User: The target is GDP-mannose pyrophosphatase from a Verrucomicrobiota bacterium.

Target sequence: MALGAPEDEIVLDTKWFQVVARRPPGYADPHFSLKTHDYVGIVAVNSRGEFLLVRQFRPTVWQTTLEIPSGHVDPGQTPEEAARMELFEETGYEAEKFELLGDFSPDTGRLGNRMWGFFAGNAVPTCNPAYKPEQGIETVIYRGGIHDLVREKDFCSALNRALLFAAVMQGKLKL

Starting binder: MIYRVGVKLINGKLRVRALDEDDKIVAVEEFSKDHKIKPQDDKEVESEEEALKIVAEYKKLKNQ

Co-folded model of the target and the binder:
Amino acid sequence: MALGAPEDEIVLDTKWFQVVARRPPGYADPHFSLKTHDYVGIVAVNSRGEFLLVRQFRPTVWQTTLEIPSGHVDPGQTPEEAARMELFEETGYEAEKFELLGDFSPDTGRLGNRMWGFFAGNAVPTCNPAYKPEQGIETVIYRGGIHDLVREKDFCSALNRALLFAAVMQGKLKL
Amino acid sequence: MIYRVGVKLINGKLRVRALDEDDKIVAVEEFSKDHKIKPQDDKEVESEEEALKIVAEYKKLKNQ
Repeated sequence: MALGAPEDEIVLDTKWFQVVARRPPGYADPHFSLKTHDYVGIVAVNSRGEFLLVRQFRPTVWQTTLEIPSGHVDPGQTPEEAARMELFEETGYEAEKFELLGDFSPDTGRLGNRMWGFFAGNAVPTCNPAYKPEQGIETVIYRGGIHDLVREKDFCSALNRALLFAAVMQGKLKL
Repeated sequence: MIYRVGVKLINGKLRVRALDEDDKIVAVEEFSKDHKIKPQDDKEVESEEEALKIVAEYKKLKNQ
């Protein structure tokens, strides 16, 4: 039986992720990668089929982006539970059904986690009086179709585009 | 202005809500999932008054 991957050695531990090293047999150098929690991303539409998106400033790319709601799977959550929480926290919307689009590597060369994609149709705004919009995140009801969205320069996440594609190919969205 | 009124099962509750074109809630009532009302697709109406009437009719069913 083949052994699993070598153990990760933590090289740097930050509040949000670890830089780790592995030493695959036969490699001259260690392989460095990032260890972090899994991601979730939600392709969400309201009852009229309009996309529910967010704008926020992303220091990594130094711009305000247009994105699907997304976040991390925290310890003790299933990916679906995390998706429900992130949609609610970032937009104030709720949906009964979250359909798994798949789980994907965000970057096979550098990231060891998974991205769990969900489709949430017929999302509705919460009536919870305690809900407060998350600071730094603007919810956008996007009135254009997919062809319009993929032309938006601020819609620049490759992972988001891949999840949109998965939703189309699985018949959740019309092209 | 067009309003949408429907009944959705959300988080184990039946939510009757009226929304304006920007998804702003103009009326809402929640019922136990065991209530005899059923989920219902949105119906479009052309006045807030009509939307409020529909939600009010559902409200009369509470405690029945």

Advisor: All structures and outcomes here are computed, with none measured in an experiment.

User: What does E30L do to the starting binder, our first reference?

Advisor: The model rates it far less likely to bind. E30, on the binder's third strand, rests against target C127. With leucine there is no reliable pose, and that contact does not explain so large an effect.

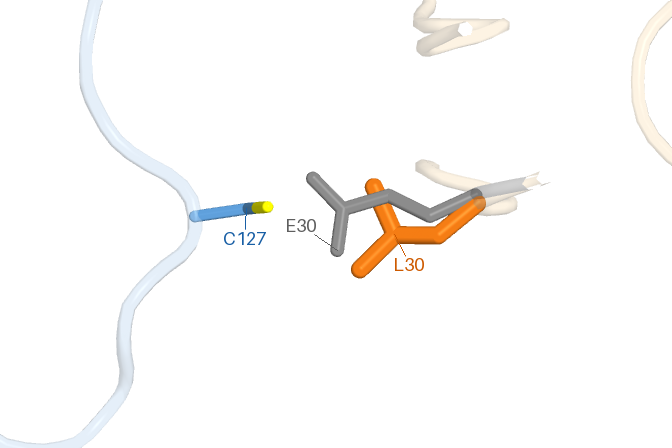
E30L overlaid on the reference pose near target C127, with the old side chain gray, the new one orange and target residues blue. The close-ups each come from a single predicted structure, whose polar contacts are dashed; the text goes by what most predictions agree on, which may be fewer bonds.

User: How about R15Y+D42Y?

Advisor: Predicted binding becomes far less likely. R15, on the second strand, forms a salt bridge with target E94 and touches C127, while loop residue D42 hydrogen-bonds to target S47. The tyrosines remove both charges, and the model cannot place the binder confidently.

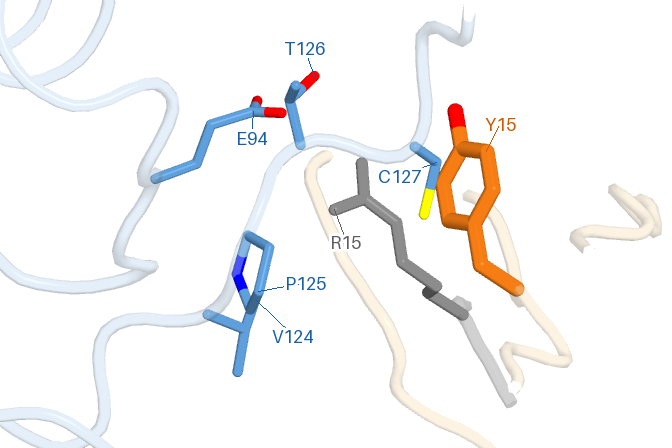
R15Y near target E94 and C127.

User: And E30D+F31Y?

Advisor: This design is less likely to bind, by the model. The shorter D30 only grazes target C127, and neither ring at neighboring position 31 makes lasting target contact. Lost reach may matter, but the edits are not separated.

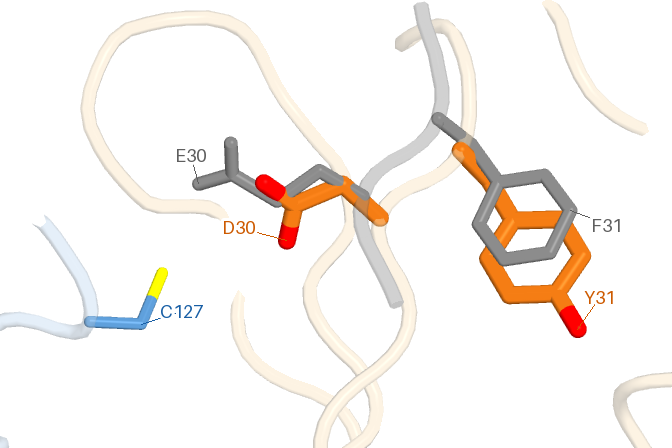
E30D+F31Y with target C127.

User: What about R15Y alone?

Advisor: It lowers the predicted chance of binding. Tyrosine keeps the contact with target C127 but cannot form the salt bridge to E94. Binder R17 gains contact with C127, but R4 loses its hydrogen bond to target S47, and I10 leaves target A95 and E96. The drop is milder than with R15Y+D42Y, suggesting that D42Y adds harm.

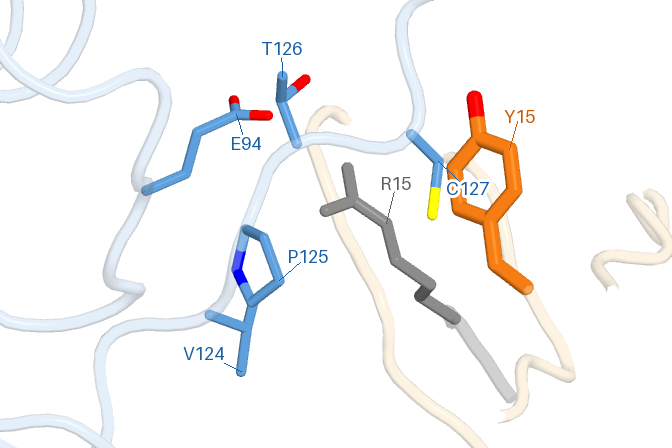
R15Y beside target E94 and C127.

User: What happens with E21F?

Advisor: The model finds it more likely to bind, so it becomes the reference. Loop residue E21 hardly reaches target R48 and R143, whereas phenylalanine lies against both, plausibly because aromatic rings pair well with arginine.

Other contacts shift too. Binder K8 and L9 gain contacts with target E96, and R17 replaces R15 in the salt bridge to E94. I10 loses target V124, and N11 its hydrogen bond to E94.

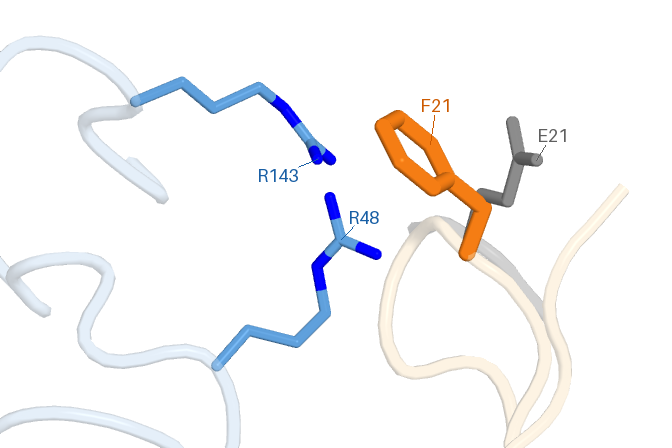
E21F with target R48 and R143.

User: What does R17M do?

Advisor: Binding is again predicted to be more likely, and the reference now carries E21F+R17M. On the second strand, R17 pairs with target E94, touches V124 and hydrogen-bonds to the P125 backbone. Methionine gives up the polar bonds and nestles against V124 and P125, a nonpolar patch that probably suits it better.

Binder I10 and N11 recover their contacts with V124 and E94. K8 leaves target E96, and L9 trades a backbone hydrogen bond there for packing.

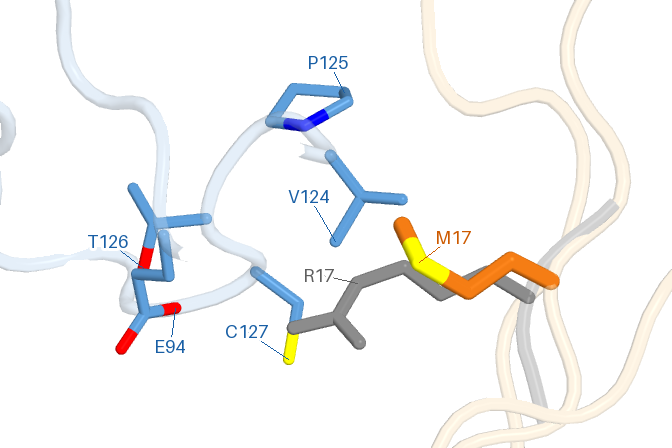
R17M with target E94, V124 and P125.

User: How does E30R fare?

Advisor: It is far less likely to bind, the model says. E30 only brushes target C127 in this reference, and arginine just skims C127 and N128. Binder R4 loses its bond to target S47, and M17 slips off P125, so the charge reversal may disturb the binder's seating.

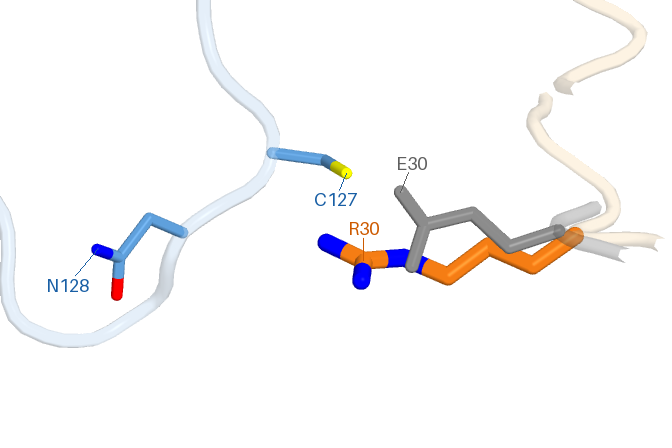
E30R with target C127 and N128.

User: And S47T, at the binder's own position 47?

Advisor: The predicted chance of binding is about the same. Neither side chain holds a target contact from this loop, and the reference stays.

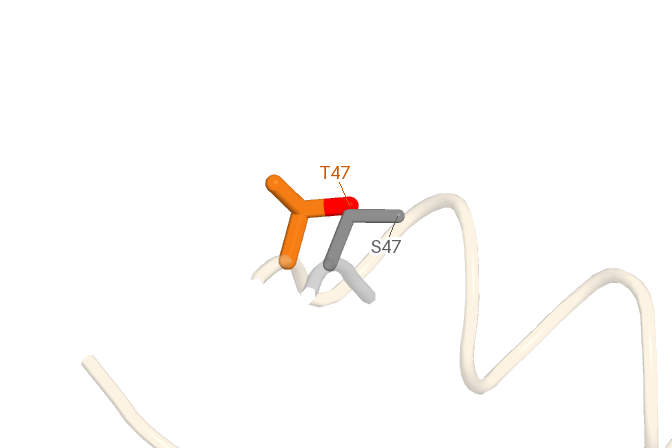
Binder S47T, with no target residue close enough to draw.

User: What about F21Q+I25E?

Advisor: The model judges it far less likely to bind and finds no dependable pose. In the reference, F21 lies against target R143 and hydrogen-bonds through the backbone to R48 and R143. Loop residue I25 covers target P125 and C127. Losing the ring or putting charge on that nonpolar patch could each be responsible.

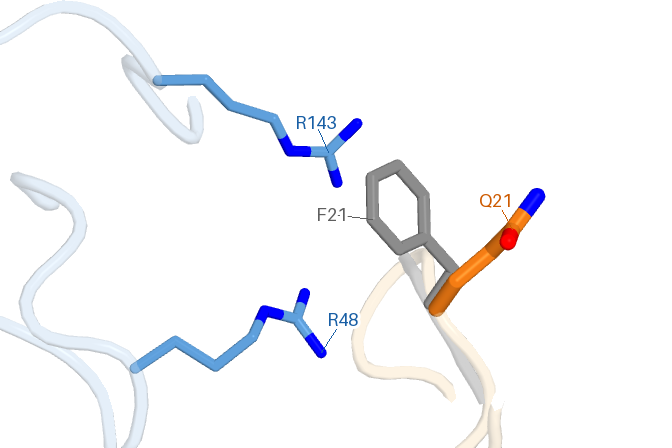
F21Q overlaid on the reference pose near target R48 and R143.

User: What comes of L9I+M17E?

Advisor: Modelled binding is far less likely, with no trustworthy pose. L9, on the first strand, leans on target E96, and M17 on V124 and P125. Glutamate would bring negative charge to nonpolar residues near target E94, a plausible cause, though isoleucine's different branching could contribute.

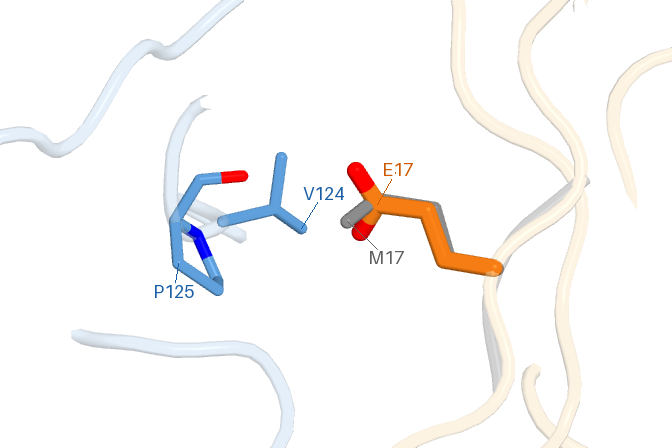
M17E overlaid on the reference pose near target V124 and P125.

User: What does D42N change?

Advisor: It makes the design less likely to bind, by the model. Asparagine keeps the hydrogen bond to target S47, so the contacts do not explain the drop. Aspartate's charge may matter.

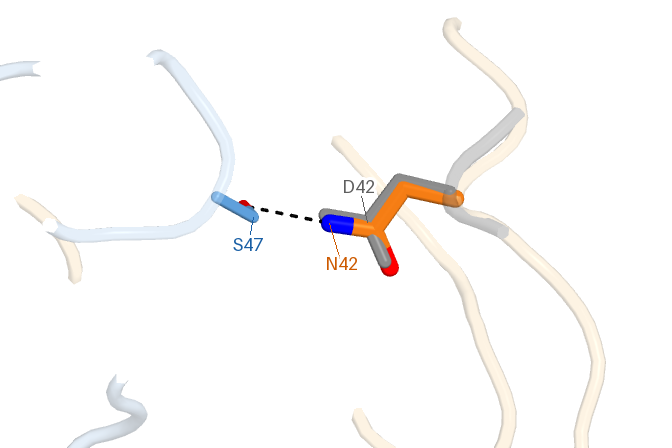
D42N with target S47.

User: And Q40S?

Advisor: The model sees about the same likelihood of binding. Neither residue engages the target from this loop. Binder M17 loses contact with target P125 without evident cost, and the reference is kept.

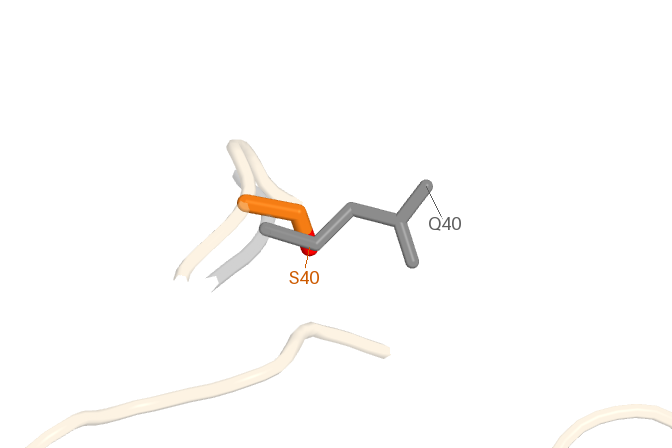
Q40S, with no target residue close enough to draw.

User: How about L9R+E30Y?

Advisor: This pair is predicted to be less likely to bind. R9 keeps the contact with target E96 and adds a salt bridge, and Y30 sits more fully against C127. However, binder N11 loses its bond to target E94, and M17 leaves P125. Those losses may outweigh the gains, but neither edit can be singled out.

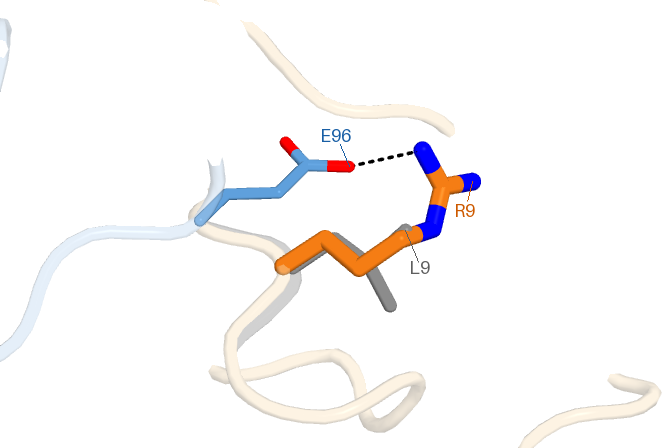
L9R with target E96.

User: What happens with D23S?

Advisor: The modelled chance of binding falls steeply. From its loop, D23 hydrogen-bonds to target N46 and Y93 and fits against them, P125 and I141. Serine only grazes these residues and R48. It is probably too short to stand in for the carboxylate.

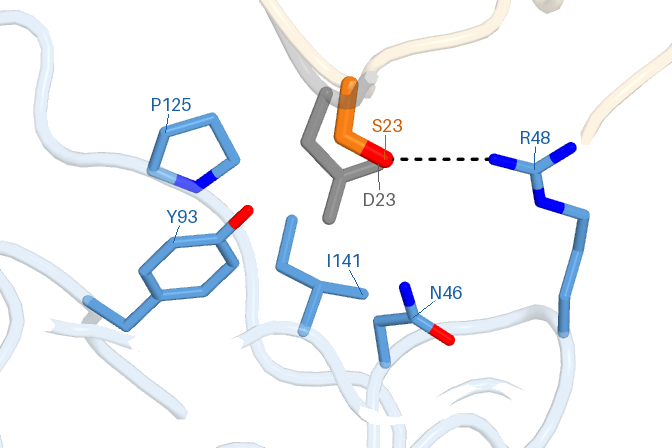
D23S with target N46, R48, Y93, P125 and I141.

User: And F21D+S32P?

Advisor: The model rates it more likely to bind, and both edits enter the reference. D21 keeps the backbone hydrogen bonds to target R48 and R143 and exchanges the ring's packing on R143 for a salt bridge with R48. Charge alone seems insufficient, since the original glutamate hardly reaches either arginine.

Position 32 has no lasting target contact before or after. Proline might stiffen its loop, so the credit cannot go to either edit alone.

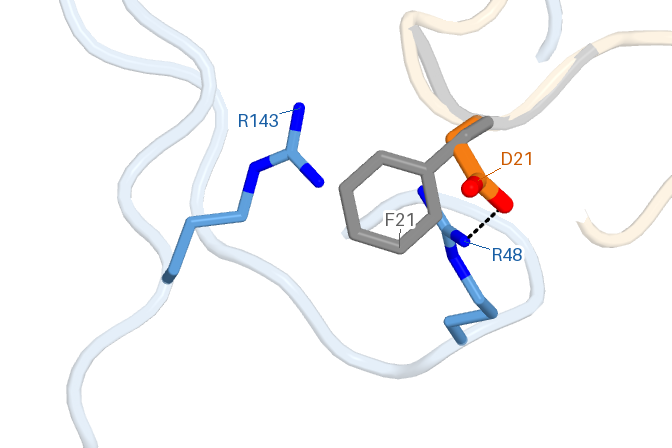
F21D with target R48 and R143.

User: What about D20T+Q40S?

Advisor: Predicted binding is essentially unchanged, and neither edit is kept. Position 20 on the second strand and position 40 in a loop stay out of steady contact with the target.

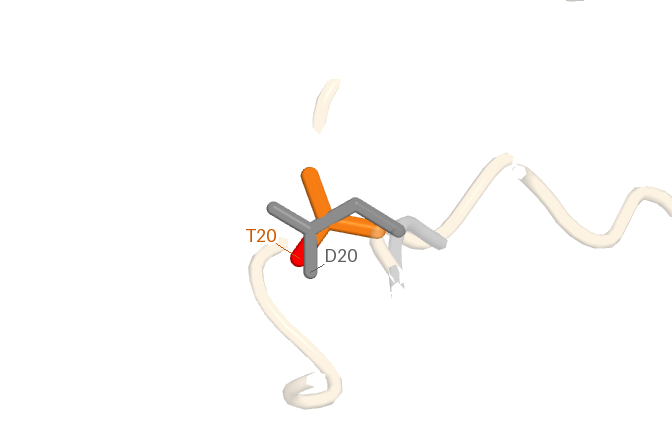
D20T, with no target residue close enough to draw.

User: And binder S47T on this reference?

Advisor: It is about as likely to bind as the reference, by the model. Threonine, like serine, has no stable target contact, and it is not carried forward.

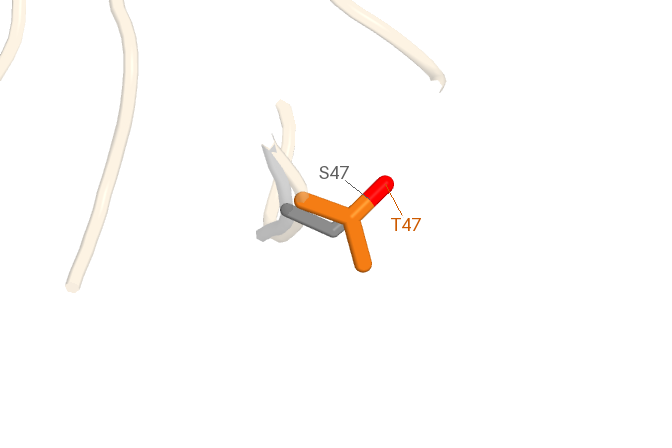
Binder S47T, with no target residue near enough to show.

User: Which design is best overall?

Advisor: The one carrying R17M+E21D+S32P relative to the start. It is predicted to be far more likely to bind, with a confidently modelled interface.

Final binder: MIYRVGVKLINGKLRVMALDDDDKIVAVEEFPKDHKIKPQDDKEVESEEEALKIVAEYKKLKNQ

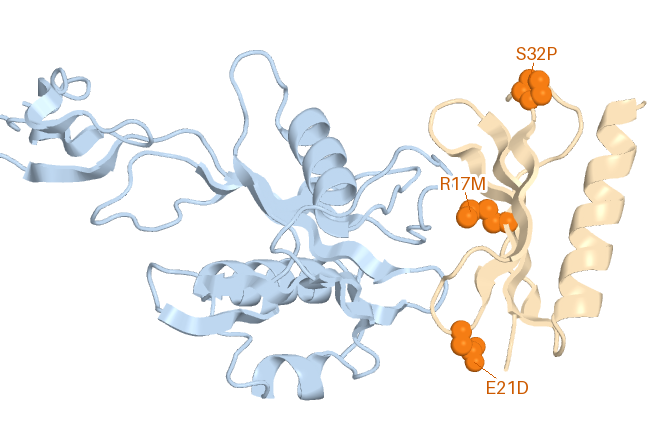
The final complex, with the target pale blue, the binder pale orange and side chains that differ from the start as orange spheres.

User: What does this target want from a binder?

Advisor: The predictions favor a nonpolar center with well-placed polar groups around it. Binder I10, M17, L19, I25 and V28 cover target V124, P125 and C127, with methionine preferred over arginine at 17. L9 rests on target E96, while N11 and the positive R15 engage E94.

Nearby, the model favors an acidic binder loop. D23 bonds to target N46 and Y93, D22 pairs with R143, and D21, adopted together with P32, pairs with R48. Phenylalanine at 21 also outperforms glutamate. Binder R4 and D42 hydrogen-bond to target S47.

The predictions argue against shortening D23, neutralizing D42 or putting tyrosine at 15. Glutamate at 17 or 25 is suspect, though each appears only alongside another edit. E30 is best retained despite its slight contact, since every design replacing it fares worse. The conservative or polar edits tried at binder positions 20, 40 and 47 make little predicted difference.